Side-chain replacements in a minibinder against a peptidase A2 domain-containing protein

The target is a peptidase A2 domain-containing protein from the Microgenomates group, and the sequence shown may be one domain of it.

Target sequence: MSDFVEFSYSDIPVKALATSKRSILISRPIIPVTILYKSRFVQYQALLDTGADYNVFHADIADYLGINLTKGKTMKIAGIGGDSIKGYKHNVEMKVGRNLIMTTIVFSRQIPDNAIAVLGNQGFFDHFSVTFNYKAKTISIR

Starting binder, 75 residues: NDPRVYIPNDGDMKILIREIERLFREHPGEYERYERELERLLKKGDRDGLVRLFFILWAKDPNLIERFQRALDAQ

Co-folded model of the target and the binder:
């Protein structure tokens, strides 16, 4: 059913200190995904996050796909700073490497515009066995 | 992290179908099941099904999306 695929970690510039003008590179397990809904699709990148309970994307992605946001099941998810944020759960198809799966994404308008989408336990890690090799900077997905 | 968004219009759908048909011609006998599926979808005018078939075939031939993108850009 699932095909083996390997991705490299992505190097992301981050500030070393909050007040620093200097950036350092931090390697993160960001992978390409394609989201399909009916006849629309979006190529995007998302962070593999073992601490996330769900796949969580900004609601702009739902708008691009033509998803009627508020018809999804309402959910509360942990937000930045510990506050909960409101999201809406929707069924989509997701392409990861050569794999096409039926899954769910929680979309929220309360996510900051520059926050990265995350892939979590329900909707990603329950479909794949994932090996993180930070030493080699690789992610294997089967 | 900027998404690339695809909302195919009728012209884009014609290109999508053409690239699927090209894939079949280039690999005779390899896609018989999917050739039959394409015929069914075209008769029904099933736009959603056609895009899904493209996704299934893209998983089998990674160059398919690049060919589609180039054809879109050449319009």
């Amino acid at each position: 059913m699932s095909d083996f695929v390997e991705f490299s970690y992505s190097d992301i510039p981050v500030k070393a200190l909050a007040t620093s003008k200097r950036s350092i590179l931090i390697s993160r397990p960001i992978i390409p995904v394609t989201i399909l809904y009916k006849s629309r699709f979006v190529q995007y990148q998302a962070l593999l996050d073992t601490g996330a309970d769900y796949n969580v994307f900004h609601a702009d992605i739902a708008d691009y796909l033509g998803i009627n946001l508020t018809k999804g099941k309402t959910m509360k998810i942990a937000g930045i700073g510990g506050d909960s944020i409101k999201g809406y759960k929707h069924n989509v198809e997701m392409k990861v490497g050569r794999n096409l799966i039926m899954t769910t994404i929680v979309f929220s308008r309360q996510i900051p515009d520059n926050a990265i989408a995350v892939l979590g336990n329900q909707g990603f890690f329950d479909h794949f066995s994932v090996t993180f090799n930070y030493k080699a900077k690789t992610i294997s997905i089967r | 992290n900027d998404p690339r968004v695809y909302i195919p219009n009728d012209g884009d759908m014609k290109i999508l179908i053409r690239e699927i048909e090209r894939l079949f011609r280039e690999h005779p006998g390899e896609y018989e099941r999917y050739e039959r599926e394409l015929e069914r979808l075209l008769k029904k005018g099933d736009r959603d099904g056609l895009v899904r078939l493209f996704f299934i075939l893209w998983a089998k031939d990674p160059n398919l999306i690049e060919r589609f993108q180039r054809a879109l850009d050449a319009q």

All structures and outcomes described here are computed, and none rests on a binding measurement.

The first mutant carries I7W and A59Q, and it scores far below the starting design, which remains the incumbent. In that design the binder's Ile7 lies against the target's Arg40, and Ala59, in the third helix, against the target's Arg98. The mutant cannot be placed reliably on the target. Both side chains grow, so crowding is plausible, but its source cannot be identified.

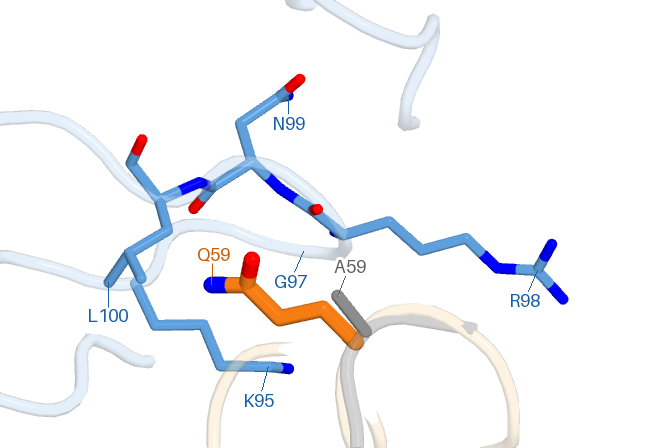
A59Q, laid onto the earlier design's pose near the target's Lys95, Arg98 and Leu100, with the old side chain gray, the new one orange and target residues blue. These views use one predicted model apiece and draw its polar contacts as dashes; only those that persist from model to model count as bonds in the text.

With R47D and A59G, the design scores far below the incumbent. The binder's Arg47 rests on the target's Ser39, which the shorter aspartate only grazes. Gly59 makes a backbone hydrogen bond to the target's Arg98 in place of the alanine's packing, and the binder's Arg52 loses contact with the target's Leu36. The new bond apparently fails to offset thinner packing, and glycine may also loosen the helix.

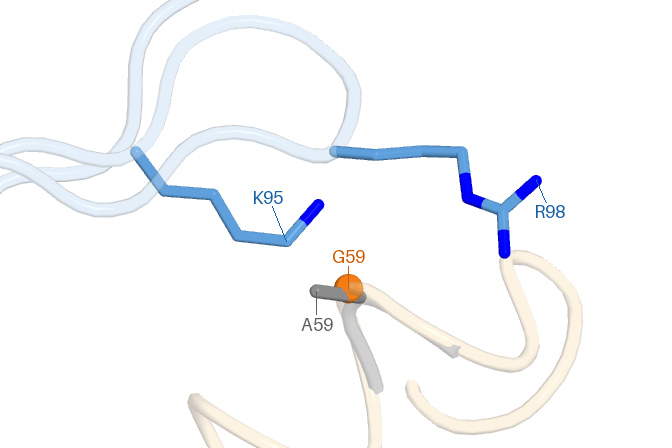
A59G beside the target's Lys95 and Arg98.

The pair I56V and P62D scores above the incumbent and is carried forward. Before and after, binder position 56 in the third helix only brushes the target's Leu100, and position 62 in the following loop only brushes Arg98. These contacts do not explain the gain. An aspartate near an arginine could offer electrostatic attraction, although its contribution cannot be separated from that of the valine.

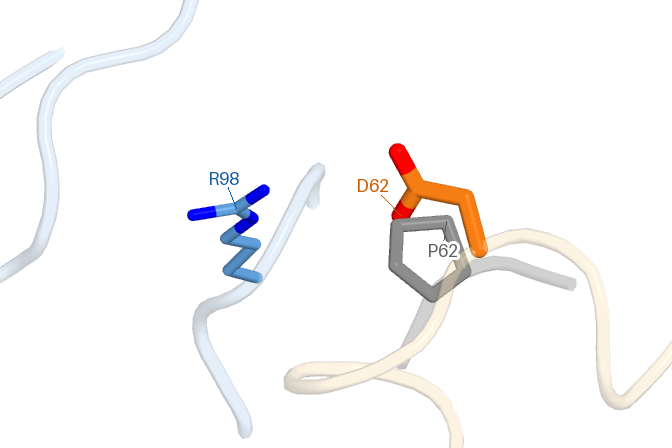
P62D and the target's Arg98.

Combining Y6R with D48L gives a mutant that scores far below the new incumbent. Tyr6, on the binder's strand, pairs its backbone with the target's Phe41, packs against Phe41 and Gln43, and hydrogen-bonds to Gln43. The binder's Asp48 meets the target's Lys38 and hydrogen-bonds to the backbone of Ser39. No dependable binding mode is predicted for the mutant. Arginine lacks the aromatic ring and leucine has no side-chain acceptor, so either could be responsible.

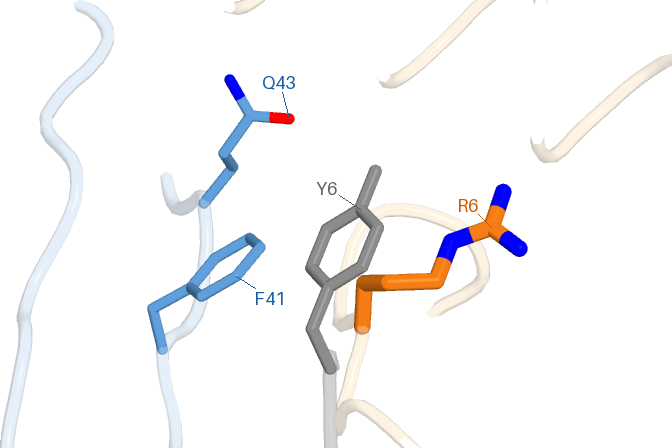
Y6R next to the target's Phe41 and Gln43.

A mutant bearing P3E and V5F also scores far below the incumbent. The binder's Pro3 nestles among the target's Tyr44, Ile61 and Tyr64, while Val5 on the strand touches the target's Val42 and Tyr64. The mutant's placement is uncertain. Glutamate would bring charge into this largely nonpolar patch, and phenylalanine may be too bulky for the space that valine fills.

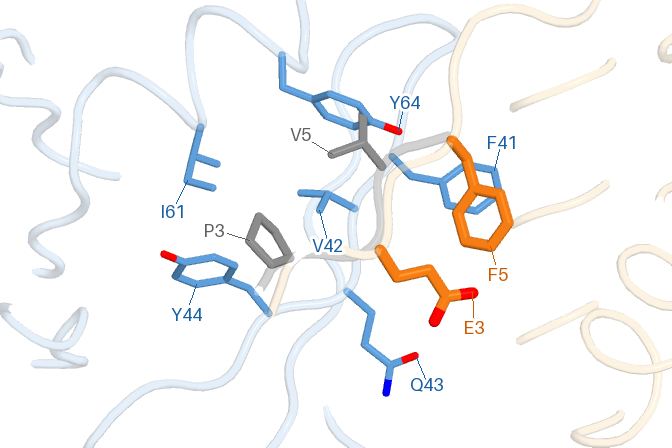
P3E and V5F with the target's Val42, Tyr44, Ile61 and Tyr64.

R4Y and V5A together score far below the incumbent. The binder's Arg4 engages the target's Gln43 through a backbone hydrogen bond, which tyrosine could in principle keep, whereas alanine would reach less far toward the target's Val42 and Tyr64. No clear pose emerges. Together with the preceding mutant, this suggests that valine's size suits position 5, though each test includes a second replacement.

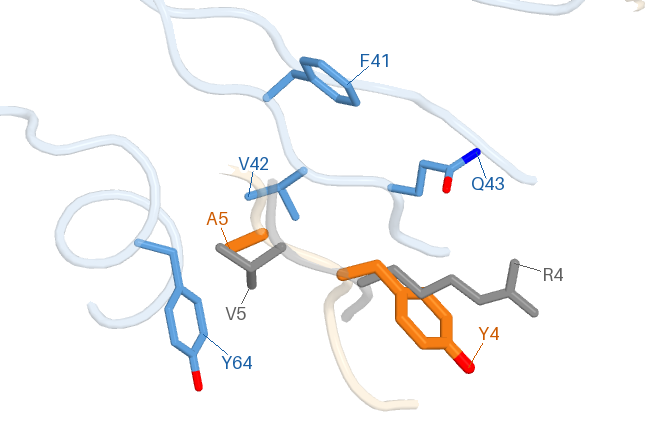
R4Y and V5A alongside the target's Val42, Gln43 and Tyr64.

Replacements I7P and R47Q yield a design scoring far below the incumbent. The original binder residues lie on adjacent target residues, Ile7 on Arg40 and Arg47 on Ser39, and the mutant has no trustworthy position on the target. Proline restricts the backbone and removes its amide hydrogen, which might disturb the strand just before it. The shorter side chain at position 47 could also contribute.

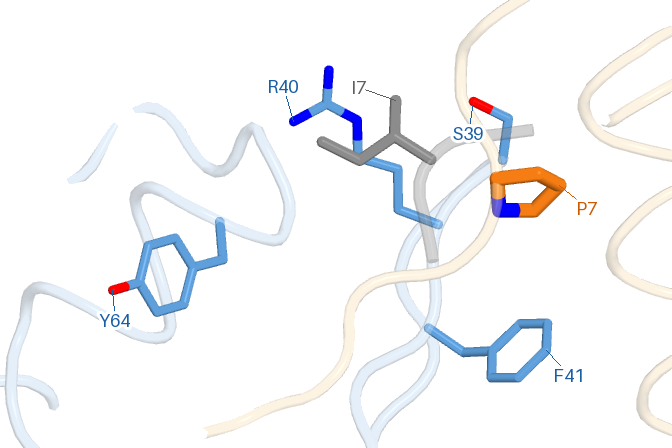
I7P near the target's Ser39, Arg40 and Phe41.

When E21Q is joined with I65M, the mutant scores far above the incumbent and takes its place. Position 21, in the binder's first helix, has no persistent target contact in either form. Met65, in the fourth helix, lies against the target's Phe41 as isoleucine did, while the binder's Trp58 gives up its contact with the target's Gln43. Flexible, unbranched methionine may fit the aromatic ring better and is more favorable in a helix. The contacts alone do not account for so large a gain, however, and removing the charge at position 21 may matter too.

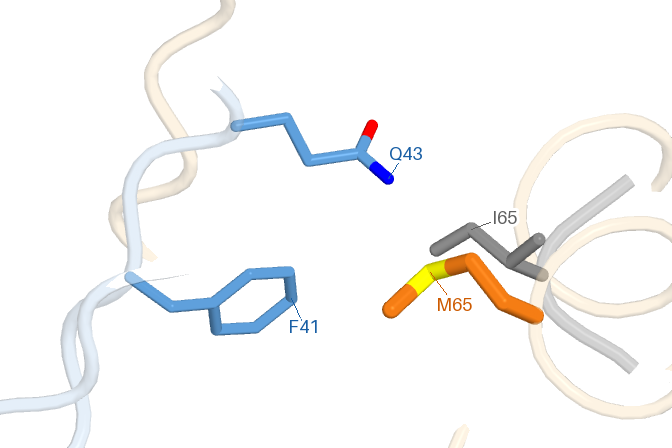
I65M with the target's Phe41 and Gln43.

The mutant with V51N and K60H scores far below this incumbent. Val51, in the binder's third helix, covers the target's Ser39 and Phe41, whereas Lys60 has no lasting partner on the target. The prediction settles on no convincing complex. A polar amide against Phe41 is the more obvious suspect, but an indirect effect of the histidine is not excluded.

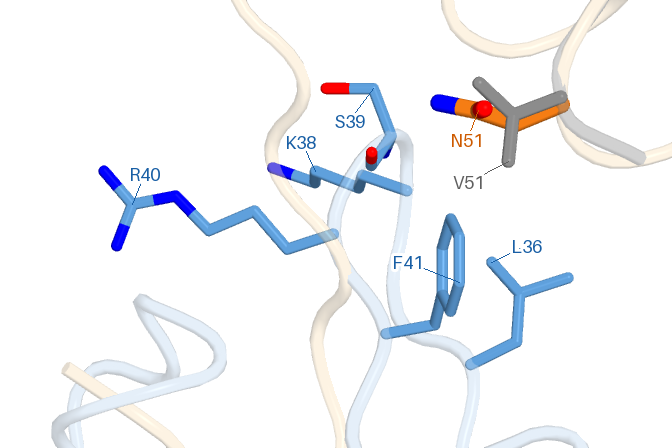
V51N, laid onto the earlier design's pose, near the target's Leu36, Ser39 and Phe41.

Introducing I7E and W58F leaves the design scoring far below the incumbent. The binder's Glu7 still packs against the target's Arg40 and adds a salt bridge to it. In the third helix, Trp58 spans the target's Thr34 and Lys95, but the smaller phenylalanine reaches only Lys95. The binder's Arg52 also stops packing against the target's Glu93. The lost coverage may outweigh the new ion pair, or the glutamate may itself be unfavorable.

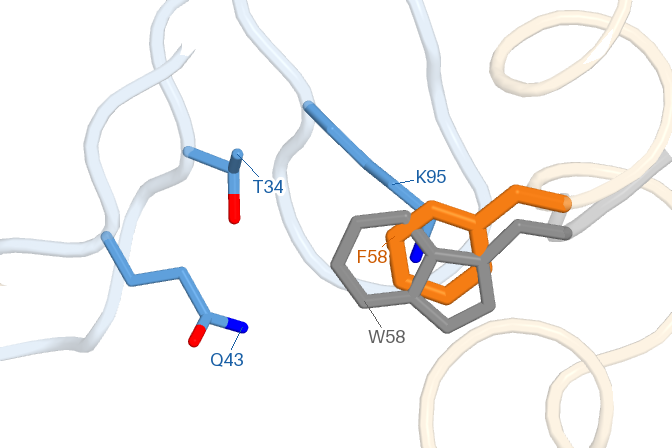
W58F beside the target's Thr34, Gln43 and Lys95.

W58R with M65R scores far below the incumbent. The binder's Trp58 and Met65 supply broad, uncharged surfaces to the target, the former to Thr34 and Lys95 and the latter to Phe41. With arginine at both positions, no reliable complex is predicted. Repulsion from Lys95 and the cost of burying a charge near Phe41 are both reasonable explanations.

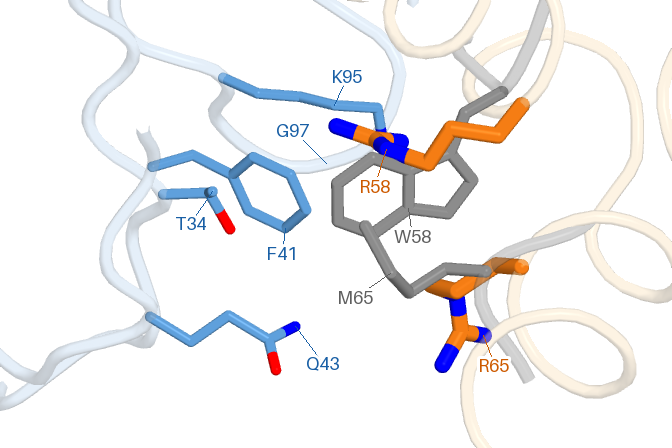
W58R and M65R, laid onto the earlier design's pose, with the target's Thr34, Phe41 and Lys95.

A mutant containing F55I and K60Y scores about level with the incumbent, which is retained. Phe55, in the binder's third helix, touches the target's Thr34, Leu36, Phe41, Lys95 and Leu100. Isoleucine loses Thr34 and Lys95 but keeps the hydrophobic Leu36, Phe41 and Leu100, while Tyr60, like the lysine, makes no stable target contact. Nonpolar packing thus seems more important than aromaticity at position 55, unless the tyrosine masks a loss.

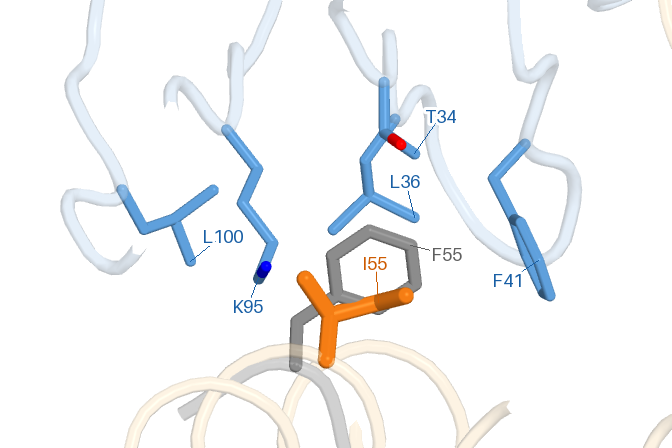
F55I among the target's Thr34, Leu36, Phe41, Lys95 and Leu100.

Pairing I7A with V51Y produces a score far below the incumbent's. Alanine removes most of the binder side chain that lies on the target's Arg40, and tyrosine puts a large ring where valine meets the target's Ser39 and Phe41. The mutant's position is unresolved, so lost packing at one site cannot be distinguished from overfilling at the other.

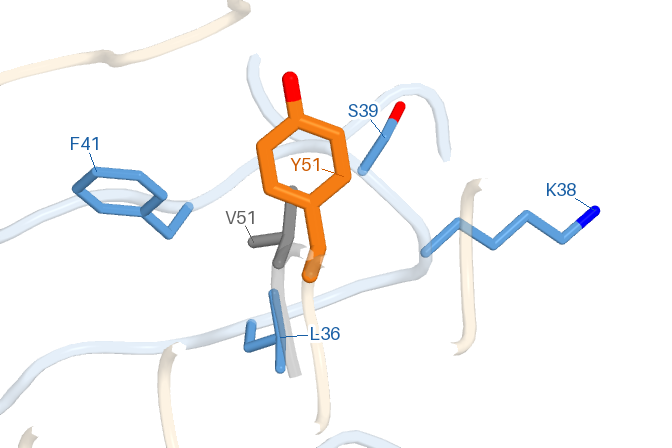
V51Y near the target's Leu36, Lys38, Ser39 and Phe41.

The combination of I7D and R47H scores below the incumbent. The binder's Asp7 keeps contact with the target's Arg40 and forms a salt bridge, but His47 only skims the target's Ser39, where arginine packed. As with Glu7, an ion pair to Arg40 comes without an overall gain. Isoleucine's nonpolar contact may be more useful here, although both acids are accompanied by a replacement that thins contacts elsewhere.

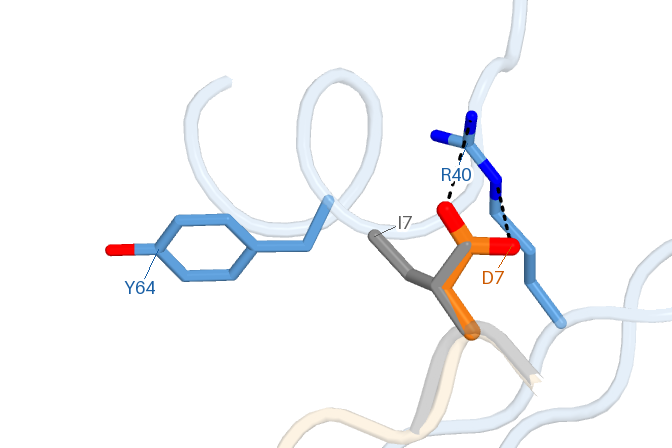
I7D with the target's Arg40 and Tyr64.

With F55Y and D62Y, the mutant scores far below the incumbent. In the incumbent, Asp62 now forms a salt bridge with the target's Arg98, which tyrosine cannot reproduce. Tyr55 would add a hydroxyl group to a ring that lies against the target's Leu36, Phe41 and Leu100. No well-defined pose is found, and either the missing ion pair or a poorly accommodated hydroxyl could explain this.

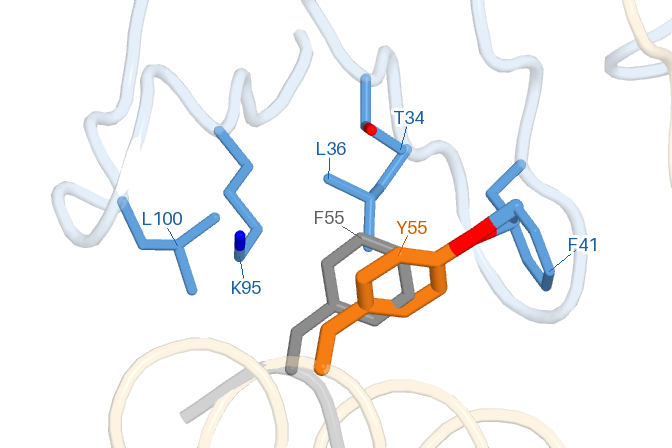
F55Y amid the target's Thr34, Leu36, Phe41, Lys95 and Leu100.

P3V together with V51I scores below the incumbent. The binder's Val3 keeps the target's Tyr44 and Tyr64 but loses Ile61, which proline reaches. Ile51 retains the target's Ser39 and Phe41 and gains Leu36. The extra contact brings no net benefit, perhaps because proline's fit and rigidity are worth more, or because isoleucine is already too large at position 51.

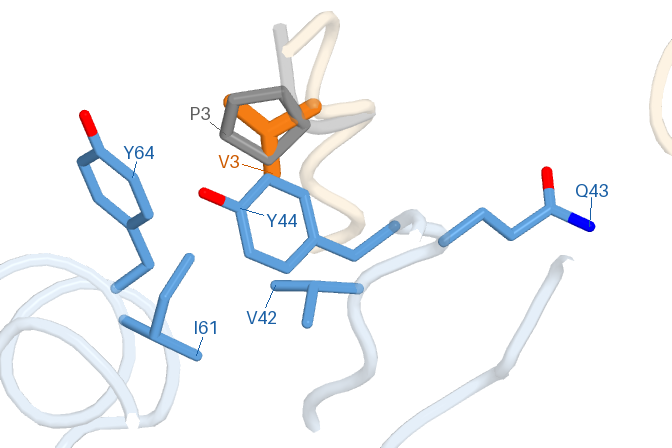
P3V beside the target's Tyr44, Ile61 and Tyr64.

The best design overall therefore carries E21Q, I56V, P62D and I65M. It scores far above the starting design, and its interface is predicted with confidence.

Final binder: NDPRVYIPNDGDMKILIREIQRLFREHPGEYERYERELERLLKKGDRDGLVRLFFVLWAKDDNLMERFQRALDAQ

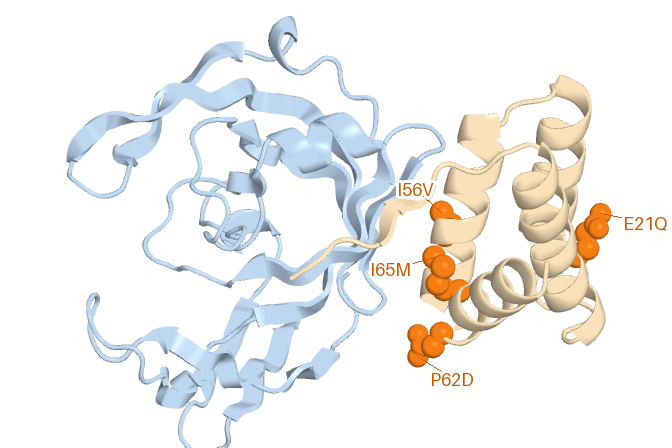
The whole final complex, with the target pale blue, the binder pale orange and the side chains that differ from the start as orange spheres.

Because every mutant carries two replacements, preferences at individual positions remain inferences. The predictions favor a short binder strand paired with the target's Phe41 and Gln43 through the backbones of residues 4 and 6. Around that pairing they favor proline at binder position 3 against the target's Tyr44, Ile61 and Tyr64, valine at 5 against Val42 and Tyr64, tyrosine at 6 over Phe41 and Gln43, and isoleucine at 7 on Arg40.

From the binder's helices, the predictions favor nonpolar cover for the target's Phe41 and its surroundings: a compact valine at 51, phenylalanine or possibly isoleucine at 55, and methionine at 65. Tryptophan at 58 spans the target's Thr34 and Lys95, and alanine at 59 meets Arg98. The best design completes the interface with Arg47 and Asp48 at the target's Lys38–Ser39 loop, salt bridges from Arg52 to the target's Glu93 and from Asp62 to its Arg98, and a hydrogen bond from Gln69 to its Gln43. The predictions argue against adding charged or polar groups to the nonpolar contacts, markedly resizing positions 5, 7 or 51, shortening Arg47, and giving up existing packing for a new salt bridge or hydrogen bond.